Redesigning a minibinder against a YdhG-like domain-containing protein

The target is a YdhG-like domain-containing protein from Bacteroidota.

Target sequence: MSTVAFKSIEAYHAQFPQEVKTRLQKLFQILQQELPGAEICFRYNMPTFRYTKNVVHYAAFTAHIGFYPTPKPILFFKNELSTFKTSKGAIQFQHNQPMPWELIKTIVRYRLKQV

Starting binder: DEEEDEDEEEDERVLLATLLKELLEDGNSSAKTVAIAAREALPYFSPEEIERFRRRISSYFSQ

Co-folded model of the target and the binder:
Amino acid sequence: MSTVAFKSIEAYHAQFPQEVKTRLQKLFQILQQELPGAEICFRYNMPTFRYTKNVVHYAAFTAHIGFYPTPKPILFFKNELSTFKTSKGAIQFQHNQPMPWELIKTIVRYRLKQV
Amino acid sequence: DEEEDEDEEEDERVLLATLLKELLEDGNSSAKTVAIAAREALPYFSPEEIERFRRRISSYFSQ
Repeated sequence: MSTVAFKSIEAYHAQFPQEVKTRLQKLFQILQQELPGAEICFRYNMPTFRYTKNVVHYAAFTAHIGFYPTPKPILFFKNELSTFKTSKGAIQFQHNQPMPWELIKTIVRYRLKQV
Repeated sequence: DEEEDEDEEEDERVLLATLLKELLEDGNSSAKTVAIAAREALPYFSPEEIERFRRRISSYFSQ
């Protein structure tokens, strides 16, 4: 049990407006459920889930949440991600757009098979 | 499988490049967060790109 890690994550989420905080909390819950036993830490000032290597990161920005599952999942799900802004290493979830929670779970499950 | 192991370092390179660009485009990134990302990204960006990012950050926080 690592109450220190959870307090750090909760402090990270708490710095954002309530609507963004609620999204970050749900994203965290999904990642925790989908990545059992992963170490939860900070890398590059971002919440990070890792086993022996970094698995995914996320961070909140002024207009979006950035999600960083590595390039191969982004490429693989390019068609499903067509309504979201993406780059080689990131998916952007705008604060004014519904979160695609089921797609996020699918992407994370794909990423988990790689690690 | 062997190709994937060697590609892990490239995935980190892409992450850092992506993160730095997003931090610089966002109006609210702290100087410490950007400096950490820029330092970790040095091997993956040209010196000119890194200097351009640093100048943009310095200008933003000097206002």

All structures and outcomes here come from computation, not from experiment.

Suppose we drop the binder variant Glu8→Trp + Val14→Asn + Glu22→Trp from the panel. Would we miss a better binder?

Result: No, predicted binding declines sharply. In the starting design, Glu8 lies against target Lys53, Val14 touches target Pro71 and Lys88, and Glu22 hydrogen-bonds to target Tyr68 and Gln92. The variant cannot be placed reliably, so crowding by the tryptophans is only a guess.

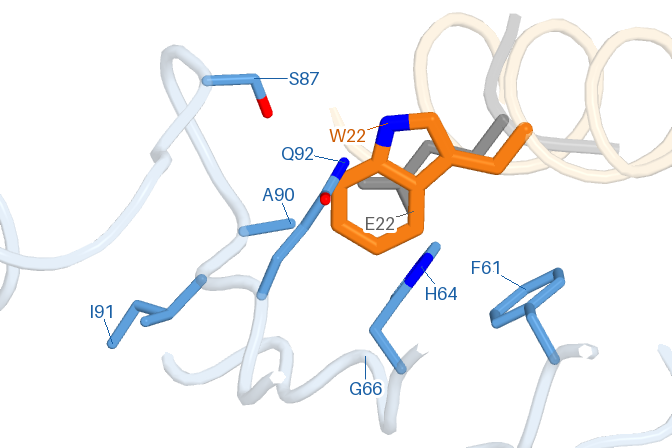
Glu22→Trp near target Phe61 and Gln92, with the old side chain gray, the new one orange and target residues blue. Dashes in these pictures mark polar contacts in a single prediction; some don't hold up in repeat predictions, and the text doesn't count them.

Is Val14→Ala + Ala37→Val + Ala38→Phe + Ser58→Ala predicted to strengthen or weaken binding?

Result: It is predicted to strengthen binding greatly, and becomes the parent sequence. Ala14 still touches target Lys88, while Val37 newly reaches target Tyr44 from the second helix. Covering that ring may help, though no replacement is tested alone. Binder positions 38 and 58 make no lasting target contact.

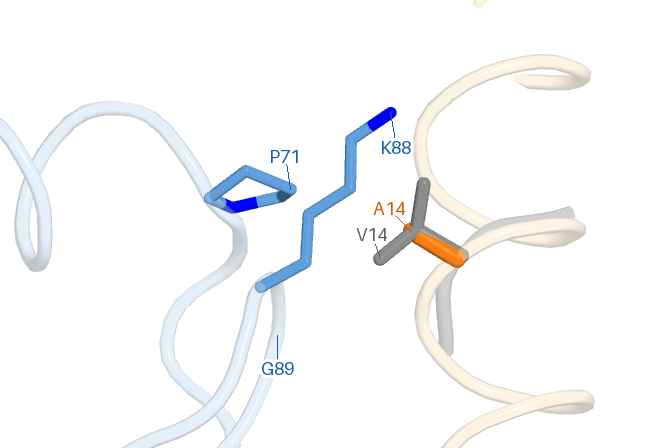
Val14→Ala near target Pro71 and Lys88.

Would Leu15→Tyr + Glu22→Ala + Val37→Leu count as affinity maturation?

Result: No, predicted affinity erodes severely. Leu15 sits among target Tyr44, His57 and Tyr68, where tyrosine may be too large, and alanine cannot supply Glu22's hydrogen bonds. No dependable bound structure emerges to check either idea.

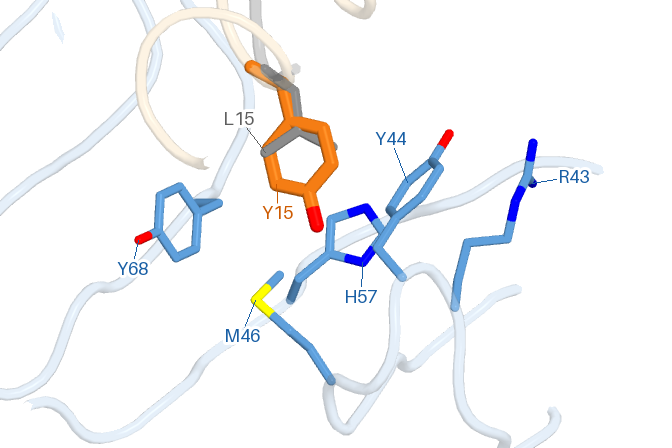
Leu15→Tyr near target Tyr44, His57 and Tyr68.

Is Glu22→Met + Leu23→Ile + Asp26→Asn + Glu40→Phe an upgrade over the parent sequence?

Result: No, it is a large predicted downgrade, with an uncertain binding position. The first three replacements all alter residues touching target Phe61, and the fourth removes the charge that pairs with target Arg43. Losing three interface carboxylates together may be too costly.

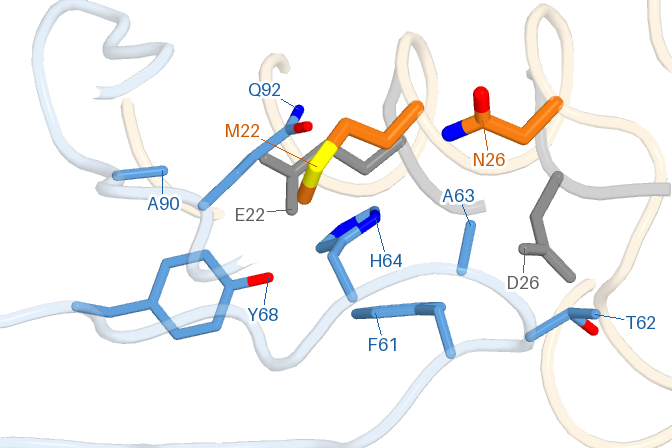
Glu22→Met + Asp26→Asn near target Phe61, Thr62 and Tyr68.

Leu19→Tyr + Glu22→Met + Leu23→Phe would impair recognition of the target. True?

Result: True, predicted recognition suffers badly. Tyr19 adds a hydrogen bond to the backbone of target Tyr44, and Phe23 still meets target Phe61. Met22, however, loses the hydrogen bonds to target Tyr68 and Gln92, and extra aromatic packing apparently cannot compensate.

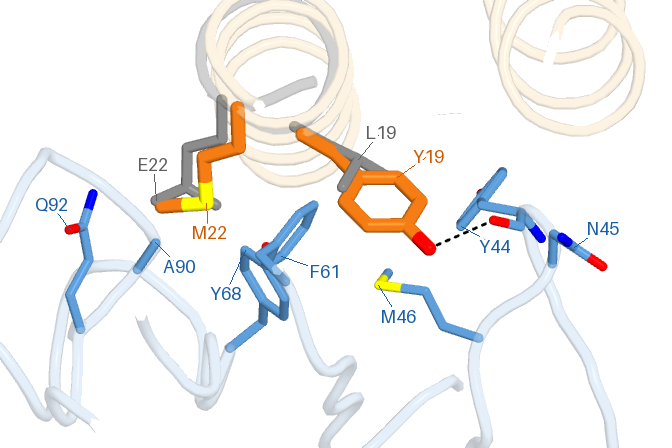
Leu19→Tyr + Glu22→Met near target Tyr44, Met46 and Tyr68.

Would discarding Glu6→Ile + Ala14→Tyr + Glu22→Tyr mean missing a better binder?

Result: No, predicted binding declines. Tyr14 gains a hydrogen bond to target Lys88, and Ile6 stays off the interface. Tyr22 keeps the bond to target Gln92 but loses the one to target Tyr68, which may outweigh the gain.

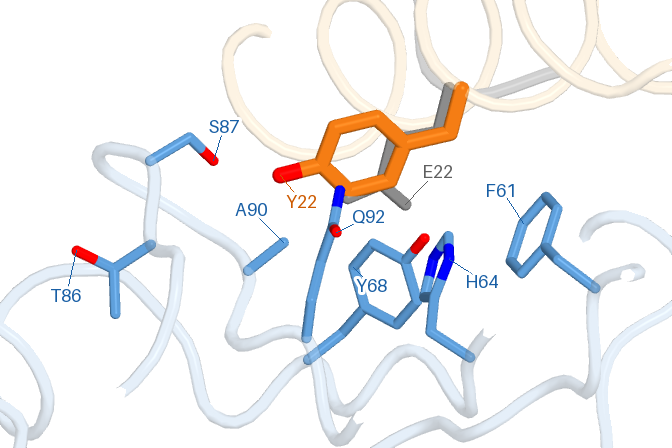
Glu22→Tyr near target Phe61, Tyr68 and Gln92.

Should we expect Asp7→Glu + Leu15→Val + Thr33→Val to strengthen or weaken binding?

Result: Predicted binding strengthens, and this variant becomes the parent sequence. Asp7 had lost its initial salt bridge to target Lys72, and the longer Glu7 restores it. Val15 keeps only target Tyr44, while Val33 trades a hydrogen bond with target Asn45 for packing. Binder Glu12 and Thr18 gain contacts with target Asn54 and Tyr68 respectively, although binder Ile36 and Val37 leave target Tyr44. Together the replacements may seat the first helix better.

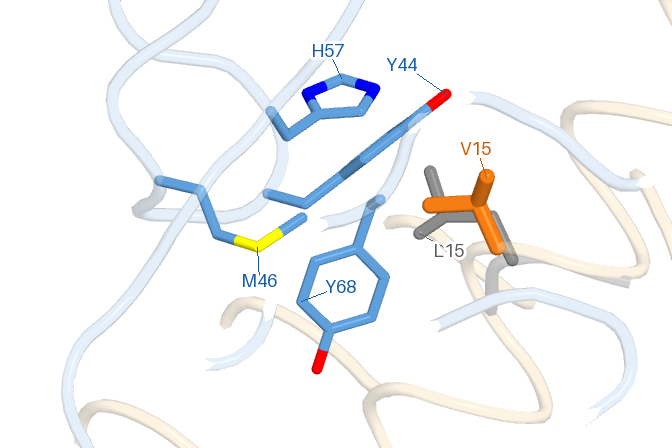
Leu15→Val near target Tyr44, His57 and Tyr68.

Does Glu12→Gln + Leu19→Val + Leu23→Met mature affinity?

Result: No, computed affinity falls steeply. All three positions keep their partners, so their own contacts do not explain it. Elsewhere, binder Thr18 and Glu22 lose hydrogen bonds to target Gly89 and His64 respectively, perhaps reflecting a shifted helix.

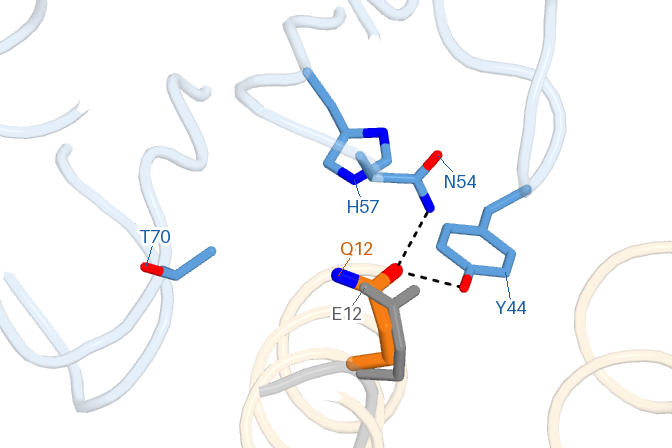
Glu12→Gln near target Tyr44 and Asn54.

Is Ala14→Ile + Val15→Ile + Glu22→Gln an upgrade?

Result: No, it is predicted to be a sideways move, and the parent sequence stays. Ile14 keeps the same neighbours, and Ile15 shifts from target Tyr44 to His57 and Thr70. Gln22 still hydrogen-bonds to target Gln92, suggesting that a neutral polar group can serve in this combination.

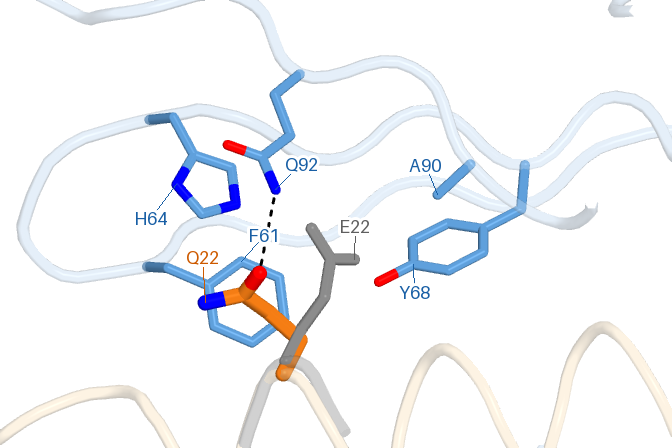
Glu22→Gln near target His64, Tyr68 and Gln92.

Glu8→Gln + Glu12→Leu + Asp26→Glu would impair recognition. True?

Result: True, modelled recognition is severely impaired, and no trustworthy complex emerges. Leucine cannot reproduce Glu12's hydrogen bonds to target Tyr44 and Asn54, and lengthening Asp26 may spoil the binder loop's fit against target Thr62.

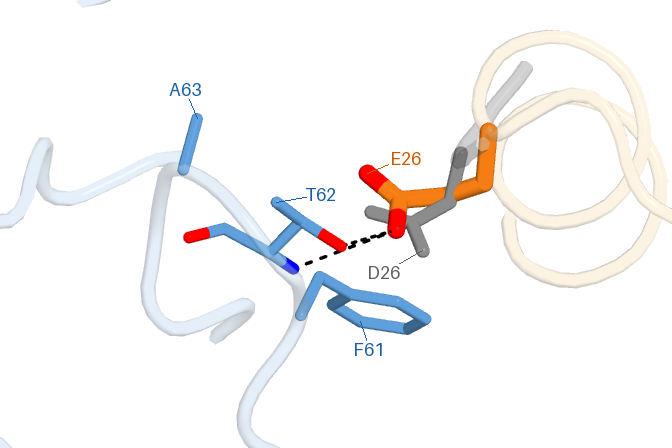
Asp26→Glu near target Phe61 and Thr62.

If we set aside Glu7→Arg + Glu22→Gln + Leu23→Phe, do we lose a better binder?

Result: No, predicted binding drops sharply. Arg7 puts a positive charge beside target Lys72, plausibly turning attraction into repulsion. Gln22 also retains a hydrogen bond only to target Tyr68, while Phe23 stays against target Phe61.

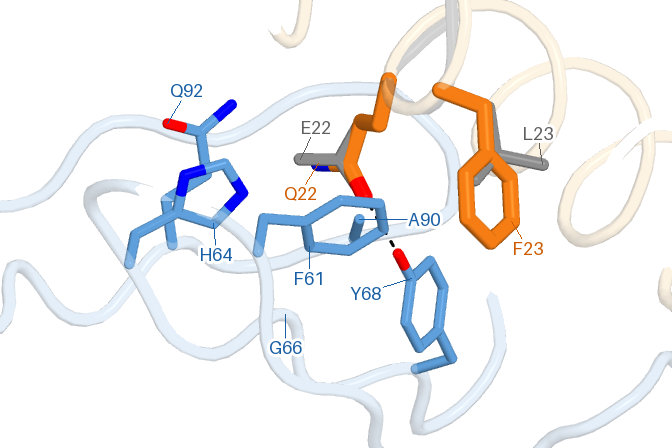
Glu22→Gln + Leu23→Phe near target Phe61 and Tyr68.

Does Thr18→Phe + Leu19→Phe + Glu22→Gln + Tyr44→Trp in the binder strengthen or weaken binding?

Result: It is predicted to weaken it. Phe19 reaches more of the target's aromatic rings, but Phe18 loses threonine's hydrogen bond to the backbone of target Gly89, and Gln22 lets go of target Gln92. These polar losses may dominate. The binder's own residue 44 only grazes the target either way.

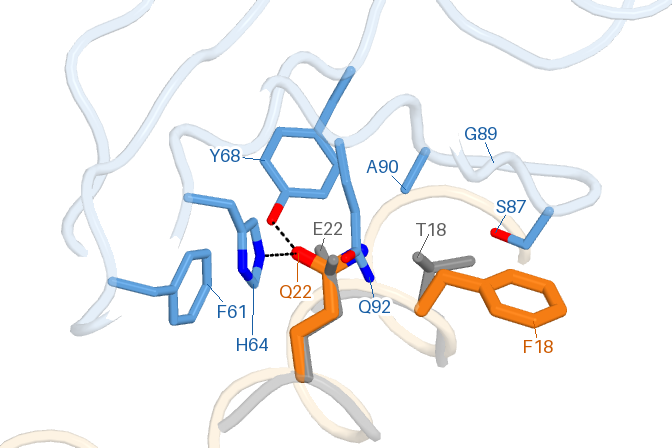
Thr18→Phe + Glu22→Gln near target Tyr68, Gly89 and Gln92.

Would Ala14→Ile + Glu22→Met + Glu40→Leu + Ser59→Glu be an affinity-maturing change?

Result: No, predicted affinity erodes. Ile14 and Leu40 keep the existing contacts, and Glu59 makes no steady one. Met22 rests against target His64, Tyr68 and Gln92 without glutamate's hydrogen bonds, making it the likeliest cause.

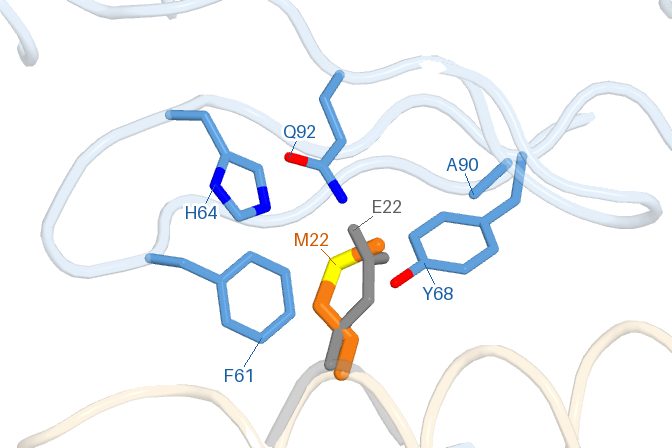
Glu22→Met near target His64, Tyr68 and Gln92.

Is Glu12→Ser + Ala14→Leu + Asn28→Ala an upgrade over the parent sequence?

Result: No, it is a major predicted downgrade. Ser12 seems too short to bridge target Tyr44 and Asn54, and Ala28 gives up a loop hydrogen bond to target Thr62. Leu14's added contact with target Gly89 apparently cannot offset this.

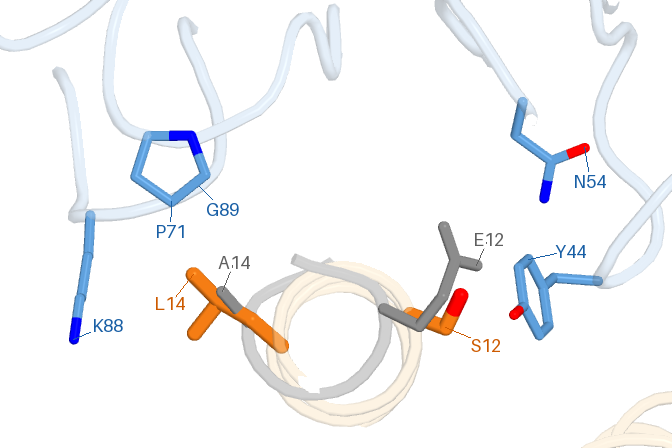
Glu12→Ser + Ala14→Leu near target Tyr44, Asn54 and Lys88.

Asp11→Tyr + Glu12→Val + Leu23→Phe + Asp26→Leu would impair recognition. True?

Result: True, predicted recognition is far poorer, with no reliable placement. Val12 and Leu26 lack the polar side chains that bond to target Tyr44, Asn54 and Thr62, and Tyr11 might crowd target Thr70 and Pro71, where aspartate fits.

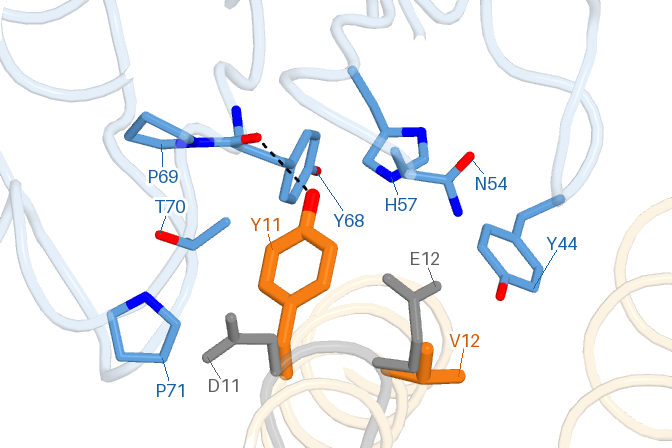
Asp11→Tyr + Glu12→Val near target Tyr44, Asn54 and Thr70.

Would leaving out Glu7→Asp + Glu8→Asp + Thr18→Val + Glu40→Lys cost us a better binder?

Result: No, predicted binding declines. Asp8 gains a salt bridge to target Lys53, but the shorter Asp7 loses the one to target Lys72. Val18 keeps threonine's packing but lacks its hydroxyl for bonding to target Gly89, while Lys40 still touches target Tyr44. Either loss could contribute.

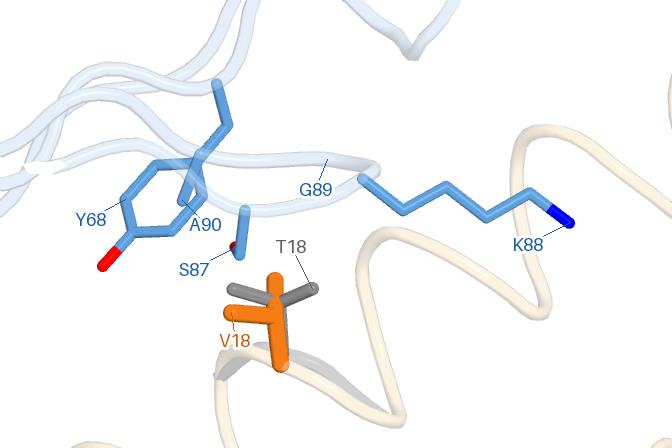
Thr18→Val near target Tyr68, Gly89 and Ala90.

The best design, predicted to bind far better than the start, combines Val14→Ala + Ala37→Val + Ala38→Phe + Ser58→Ala with Asp7→Glu + Leu15→Val + Thr33→Val.

Final binder: DEEEDEEEEEDERAVLATLLKELLEDGNSSAKVVAIVFREALPYFSPEEIERFRRRIASYFSQ

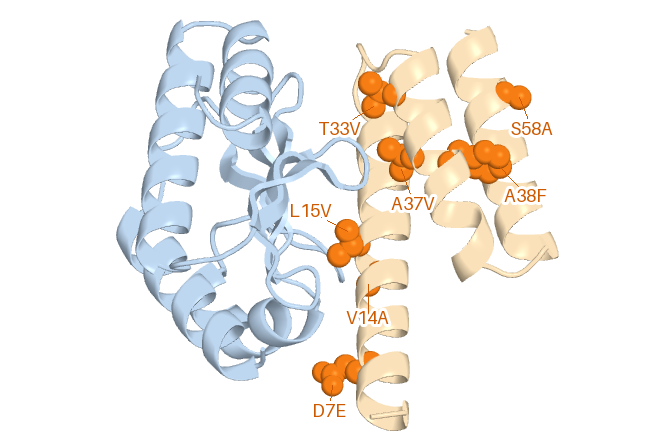
The final complex, with the target pale blue, the binder pale orange and side chains that differ from the start as orange spheres.

What, then, does this target want? Replacements always come in groups here, so each preference is an inference. The predictions favor well-placed polar groups along the binder's first helix: Glu7 reaching target Lys72, Glu12 bridging target Tyr44 and Asn54, Thr18 bonding to the backbone of target Gly89, and Glu22 engaging target His64, Tyr68 and Gln92. In the following loop, binder Asp26 and Asn28 hold target Thr62.

Between these anchors, the predictions favor modest nonpolar side chains: Ala14 against target Pro71 and Lys88, Val15 and Leu16 against target Tyr44, Leu19 against target Met46 and Tyr68, and Leu23 against target Phe61. They disfavor a positive charge at binder position 7, new aromatic bulk along the first helix, and trading the hydrogen bonds at positions 12, 18, 22 and 26 for hydrophobic contact.